# Side-chain swaps in a nanobody against a heavy-metal-associated domain

The target is a heavy-metal-associated domain-containing protein from a Planctomycetota bacterium.

Target sequence: MSTYRIRNLNAGTPDSQRQRLKEKLLQIPSIQKVAILAHRREVRLTVIGMEPNPKMVKAVCDELGFMLEKRVTKRL

Starting nanobody, numbered sequentially along the chain: QVQLVESGGGSVQAGGSLRLSCAASGQTSSIKTLGWFRQAPGKEREGVAALRVSDGITYYADSVKGRFTVSLDNAKNTVYLQMNSLKPEDTALYYCAALVLRPDSEDTLSAIVYWGQGTQVTVSA

In silico complex, binder last:
């Protein structure tokens, strides 16, 4: 599981924008699951086979106006 | 549920070609990704090639770019892997996978992964 922080994601982010982010990220072929934790400013990705290219994750975020920050180190 | 049946595996000499097929059946309307994975003995399963069903965009592992091609026949719900310029390092059990969209929850969107049973590819020097 990979975790990314998004600077302008928060509890006030509209549900429609959260849904679009989830849908677009899930369209990246190696991603099995997308969870948005708006209160933590996090998106969490479950992947199969290999990690997605970070540029693909960033491109999705940029398209939707989300400011992707550095990938967070995996935690238990 | 989705059922996946691979075929086309076999033995070839290095430099040869093989074409793998994977037929999807069952509840196929929500498949987002059809892909090929492989596992060699003593190694972790790795992604080889994948295709996004909605628009046909493809993705390849660096180790196979330029040699392997994934394609989809939508009418047959069948994904193919054309493997050219095969190397002994390509020897593995090759699996077809389908990622199927599931109903949303408020915070989470996910896909269920269905796996085929695999088809063996053996490349001799």
């Amino acid at each position: 599981m990979s975790t990314y922080r998004i600077r302008n994601l928060n509890a006030g982010t509209p549900d429609s924008q959260r849904q679009r982010l989830k849908e677009k990220l899930l369209q990246i072929p190696s991603i099995q699951k997308v969870a948005i934790l708006a209160h933590r400013r996090e998106v969490r990705l479950t992947v199969i086979g290999m990690e997605p290219n970070p540029k693909m994750v960033k491109a999705v975020c940029d398209e939707l106006g989300f400011m992707l920050e550095k990938r967070v180190t995996k935690r238990l | 549920q989705v059922q996946l049946v691979e075929s086309g595996g076999g033995s070839v000499q290095a430099g040869g070609s093989l074409r793998l097929s994977c037929a999807a059946s069952g509840q196929t309307s929500s498949i987002k990704t059809l892909g090929w994975f492989r596992q060699a003995p003593g190694k972790e399963r790795e992604g080889v090639a994948a295709l996004r069903v909605s628009d046909g965009i493809t993705y390849y592992a660096d180790s196979v770019k330029g040699r392997f091609t994934v394609s989809l026949d939508n009418a047959k719900n069948t994904v193919y892997l054309q493997m050219n310029s095969l190397k002994p390092e390509d020897t593995a059990l090759y699996y077809c996978a389908a990622l199927v969209l599931r109903p949303d929850s408020e915070d989470t969107l996910s896909a269920i992964v269905y796996w085929g049973q695999g088809t063996q590819v053996t490349v001799s020097a």

All structures and outcomes here come from computer predictions of the interface, and none has been measured.

## S to D at position 110

The first candidate swaps S to D at position 110 in CDR3, and the modelled interaction gets weaker. The binder's S110 rests against target K33. An acid might seem a natural partner for that lysine, but the candidate has no reliable pose to show such a pairing.

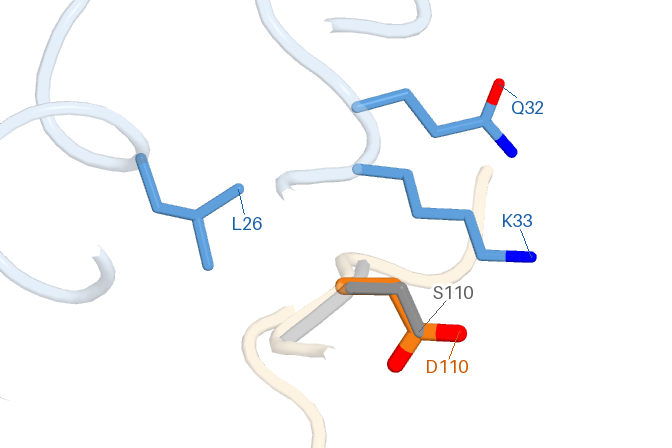
S to D at position 110 with target L26, Q32 and K33, showing the old side chain in gray, the new one in orange and target residues in blue. Here and below, any dashes link polar atoms that lie close in one sampled model; only those that persist from model to model count as bonds in the text.

## S to A at position 110

With S to A at position 110, the modelled interaction is essentially unchanged. Alanine touches target K33 just as serine does, so the hydroxyl appears dispensable. The starting design remains the running best.

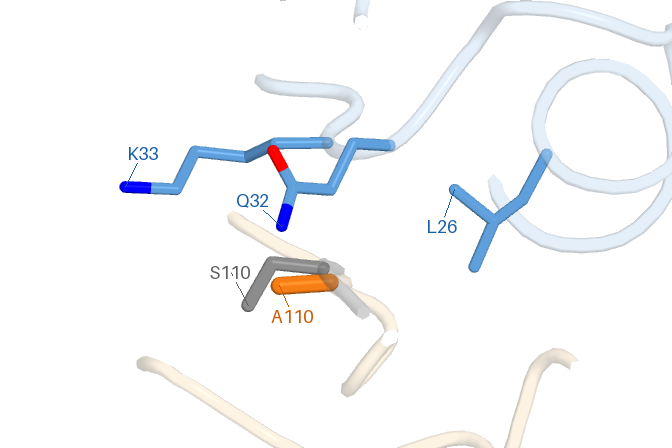
S to A at position 110, near target L26, Q32 and K33.

## T to S at position 108

Swapping T to S at position 108 in CDR3 makes little difference to the modelled interaction. Threonine lies against target K33, while serine, a methyl group smaller, meets target A35. One contact along this strand seems to substitute for another.

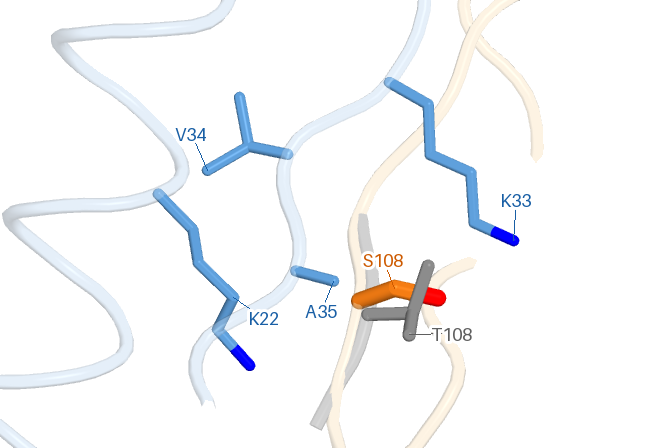
T to S at position 108, with target K22, K33, V34 and A35.

## L to Y at position 109

L to Y at position 109 in CDR3 weakens the modelled interaction. The leucine nestles against K22, E23 and L26 on a target helix while its backbone hydrogen-bonds to that of target V34. The tyrosine candidate cannot be placed reliably, perhaps because a long, rigid ring fits poorly between helix and strand.

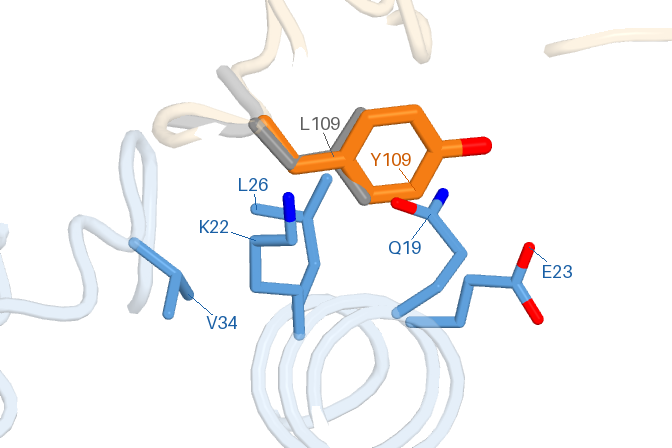
L to Y at position 109, among target Q19, K22, E23, L26 and V34.

## R to L at position 52

The modelled interaction holds about steady after R to L at position 52 in CDR2. Arginine leans on target Q27 and hydrogen-bonds to its backbone, whereas leucine keeps only the packing. In the binder framework, E46 picks up target M50 and F37 loses target G49. The arginine's hydrogen bond looks replaceable.

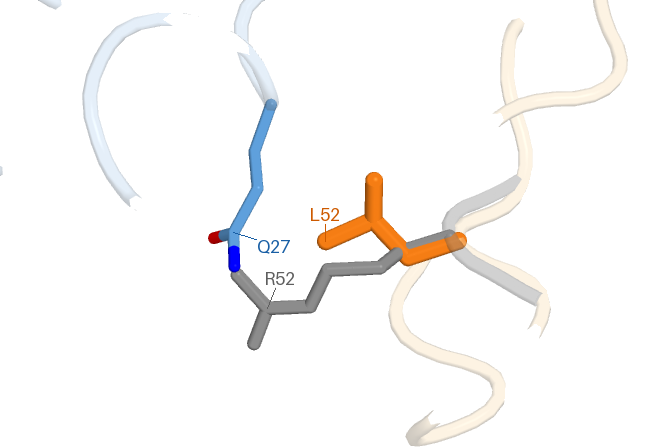
R to L at position 52 beside target Q27, with the old binder overlaid on the new pose.

## A to I at position 111

After A to I at position 111 in CDR3, the modelled interaction is much weaker. The alanine's backbone hydrogen-bonds with target Q32, which requires a close approach. Isoleucine leaves the pose uncertain, plausibly because its branched bulk holds the chains apart.

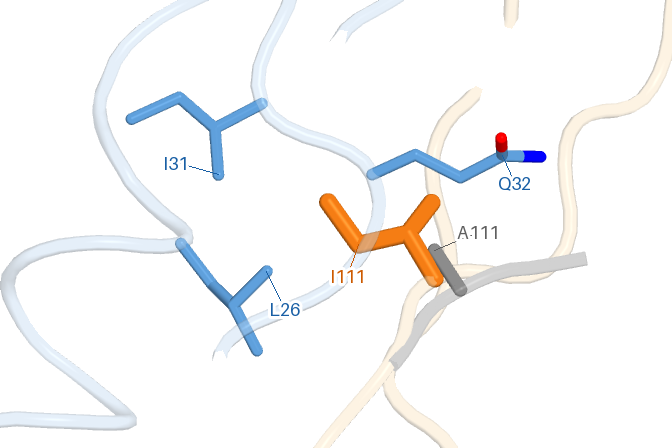
A to I at position 111, with target L26, I31 and Q32.

## S to G at position 105

S to G at position 105 in CDR3 leaves the modelled interaction about where it was. Both residues only graze target K22. The binder's K32 and T33 gain hydrogen bonds to the backbone of target P29, with no evident benefit.

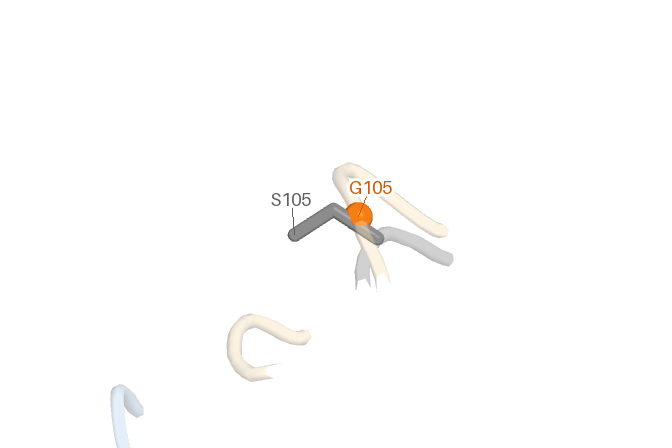
S to G at position 105, with no target residue near enough to draw.

## L to N at position 99

With L to N at position 99, at the base of CDR3, the modelled interaction becomes far weaker. Leucine only brushes target P29, I31, Q32 and I48, yet asparagine gives no dependable pose. Such light contacts do not explain the loss. The leucine may fill space or support its own loop.

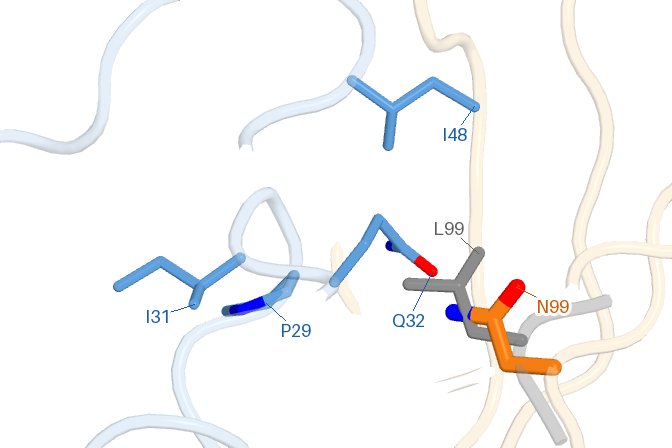
L to N at position 99, facing target P29, I31, Q32 and I48.

## D to Y at position 107

Changing D to Y at position 107 in CDR3 has no clear effect on the modelled interaction. Both residues form a backbone-to-backbone hydrogen bond with target I36. That bond needs no particular side chain, which probably explains the tolerance.

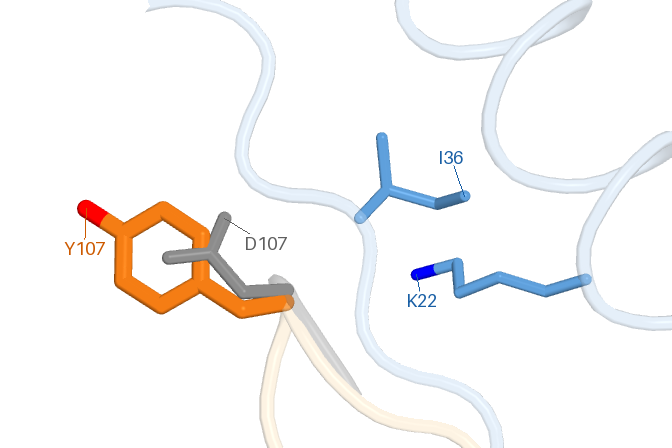
D to Y at position 107, near target K22 and I36.

## T to F at position 33

T to F at position 33 in CDR1 sharply weakens the modelled interaction. The threonine sits against P29 in a target loop. With phenylalanine no trustworthy pose emerges, and the ring may simply take room that the loop needs.

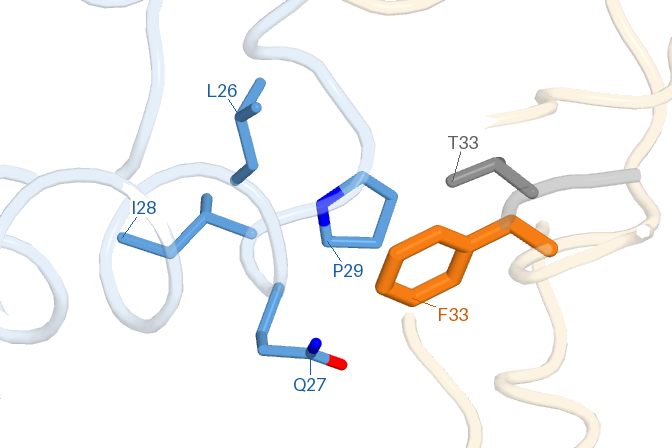
T to F at position 33, with target L26, Q27, I28 and P29.

## V to N at position 113

The modelled interaction gets much weaker with V to N at position 113 in CDR3. Valine packs against target Q32 and I48, while the asparagine candidate has no settled placement. A polar amide is probably a poor neighbour for the target's isoleucine.

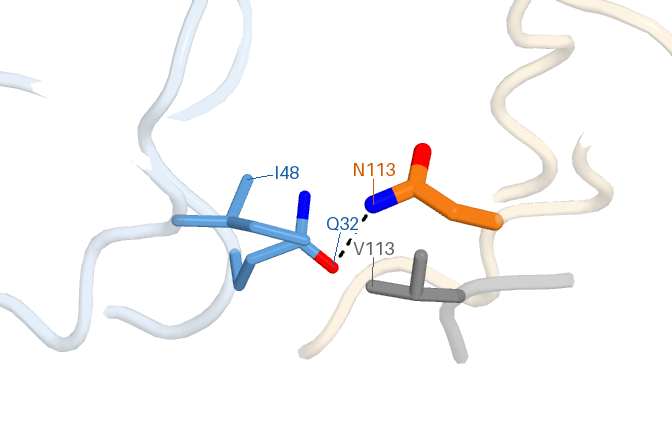
V to N at position 113, against target Q32 and I48.

## L to D at position 109

Swapping L to D at position 109 makes the modelled interaction far weaker. No reliable pose replaces the leucine's packing on the target helix. Aspartate would bring a charge close to target L26 and E23. Together with the tyrosine result, this suggests that the site needs both nonpolar character and the right shape.

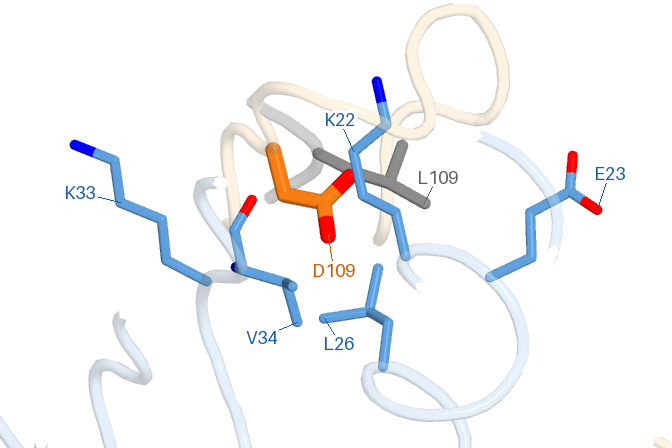
L to D at position 109, superposed on the earlier design's pose with target K22, E23, L26, K33 and V34.

## L to V at position 99

L to V at position 99 also leaves the modelled interaction much weaker. The leucine's glancing contacts around target P29 and I48 give way to an uncertain pose. Valine is nonpolar but shorter and branched nearer the backbone, so hydrophobicity alone seems insufficient.

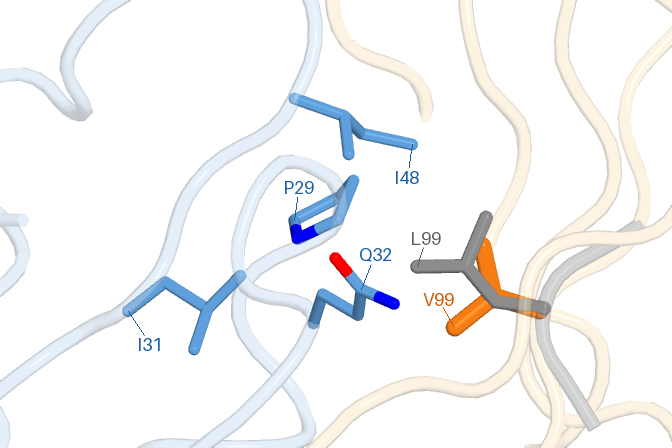
L to V at position 99, superposed on the earlier design's pose with target P29, I31, Q32 and I48.

## L to G at position 99

For L to G at position 99, the modelled interaction gets weaker, though less drastically than with valine or asparagine. Removing the side chain again leaves no dependable pose. Lost reach could account for all three results, but it does not explain why glycine costs less.

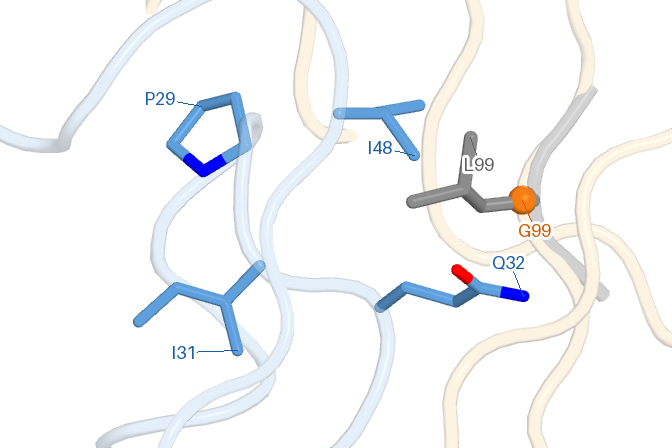
L to G at position 99, superposed on the earlier design's pose with target P29, I31, Q32 and I48.

## S to N at position 110

S to N at position 110 yields a weaker modelled interaction. Serine's contact with target K33 gives way to an unresolved placement. Since neutral asparagine and acidic aspartate both lose ground while alanine is tolerated, size looks more important here than charge.

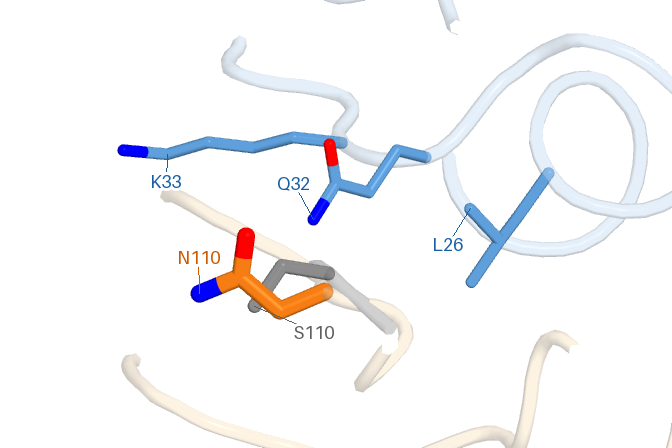
S to N at position 110, near target L26, Q32 and K33.

## L to F at position 99

With L to F at position 99, the modelled interaction stays about the same. The ring packs against target I48, which leucine only skims, while binder F37 loses target G49. A larger side chain evidently can fit here. The starting design is still the running best.

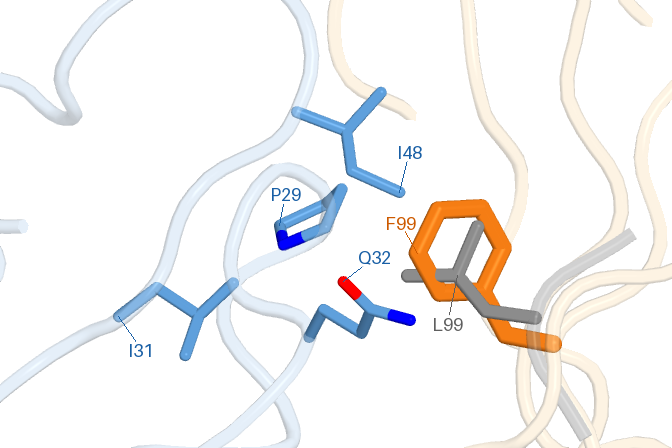
L to F at position 99, with target P29, I31, Q32 and I48.

## R to S at position 52

After R to S at position 52, the modelled interaction gets stronger. Serine keeps a hydrogen bond to the backbone of target Q27 and packs against target P29 in place of Q27. The binder's K32 and T33 gain hydrogen bonds to that proline's backbone, and its Y59 reaches target S30.

The same P29 bonds appear with glycine at position 105 without helping, so they are unlikely to be the whole explanation. More plausibly, a small polar residue lets the target loop settle in while keeping a hydrogen bond that leucine cannot make. This candidate becomes the running best.

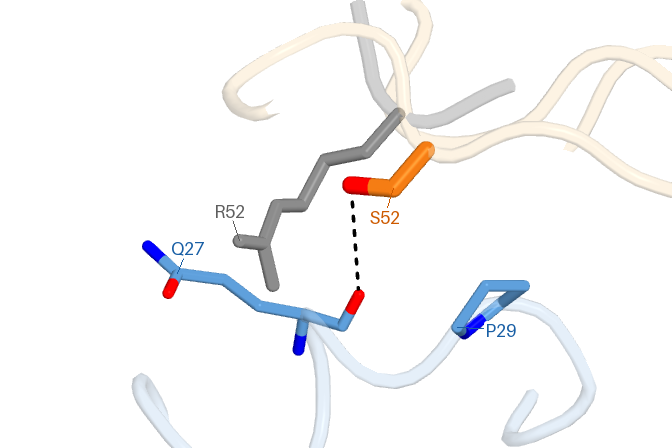
R to S at position 52, beside target Q27 and P29.

## K to F at position 32

Adding K to F at position 32 in CDR1 to the S52 design makes the modelled interaction much stronger. The lysine touches target L26 and hydrogen-bonds to the backbone of target L26, I28, P29 and I31. Phenylalanine gives up those bonds and lies against E23, L26 and Q27 on the target helix.

The pose shifts too. Binder R45 forms a backbone-to-backbone hydrogen bond with target M50, binder E46 packs against that methionine, and binder A50 meets target P29. Meanwhile, binder T33 lets go of P29 and binder F37 loses target G49. The gain may come from both the ring's broad packing surface and this repositioning. The running best now carries S52 and F32.

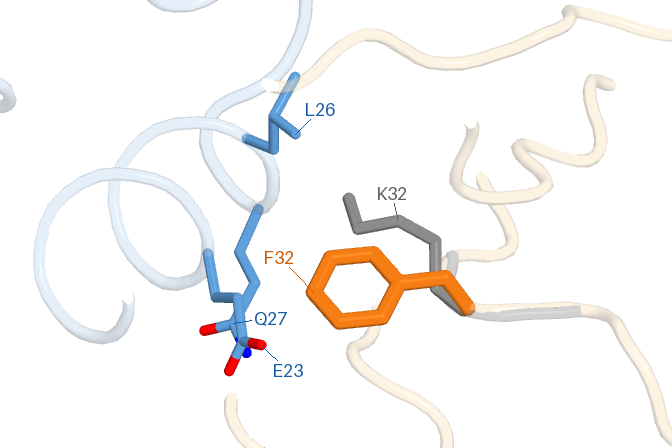
K to F at position 32 with target E23, L26 and Q27, the old binder overlaid on the new pose.

## L to R at position 99

On the design with S52 and F32, L to R at position 99 makes the modelled interaction far stronger. In this pose leucine is only in faint contact with target L26 and I31. Arginine reaches the backbone of target L26, I28 and I31, hydrogen-bonds to it and packs against target P29. Binder V113 loses its contact with target Q32.

These backbone groups are ones that the binder's original K32 engaged. Exposed carbonyls at the end of a helix suit a positively charged donor, so arginine appears to take over the lysine's role while F32 keeps packing on the helix. Arginine is tested only in this background, and its benefit may depend on that vacancy. The swap is kept.

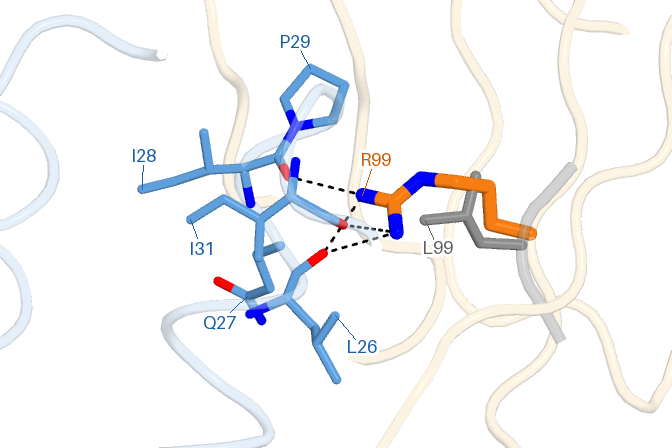
L to R at position 99, with target L26, Q27, I28, P29 and I31.

## What this target wants from a binder

The best design overall combines R to S at position 52, K to F at position 32 and L to R at position 99. Its modelled interaction is much stronger than that of the starting nanobody, and its interface is predicted with confidence.

Final sequence: QVQLVESGGGSVQAGGSLRLSCAASGQTSSIFTLGWFRQAPGKEREGVAALSVSDGITYYADSVKGRFTVSLDNAKNTVYLQMNSLKPEDTALYYCAARVLRPDSEDTLSAIVYWGQGTQVTVSA

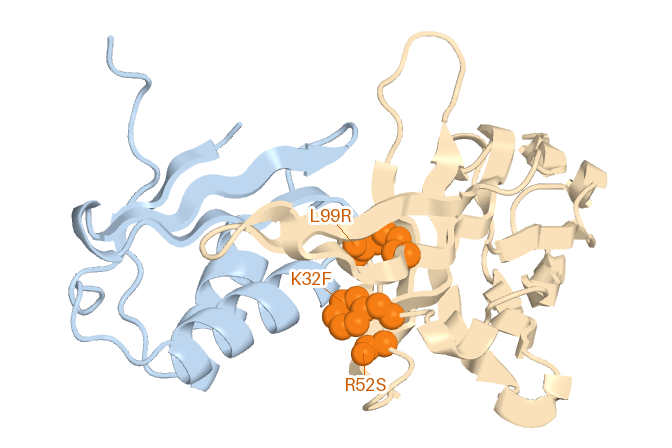
The whole final complex, with the target in pale blue, the binder in pale orange and the side chains that differ from the start as orange spheres.

The predictions favor a binder that surrounds the target's helix end and loop from L26 to I31. That means an aromatic ring at binder position 32 against target L26 and Q27, paired with a long, positively charged donor at 99 for the exposed backbone. A small polar residue at 52 hydrogen-bonds to target Q27, and binder F37, A50 and Y59 enclose target P29.

They also favor keeping CDR3 close along the target strand, with backbone bonds from binder positions 107, 109 and 111 to target I36, V34 and Q32. Leucine suits 109, serine or alanine suits 110, and alanine suits 111. Positions 105, 107 and 108 tolerate the swaps tried. The final model also has salt bridges from binder D55 to target K24 and from binder D104 to target K33, though no swap tests them.

Judging from swaps on the starting design, the predictions disfavor added bulk at binder positions 33, 110 and 111, tyrosine or an acid at 109, a polar amide at 113, and side chains smaller than leucine at 99.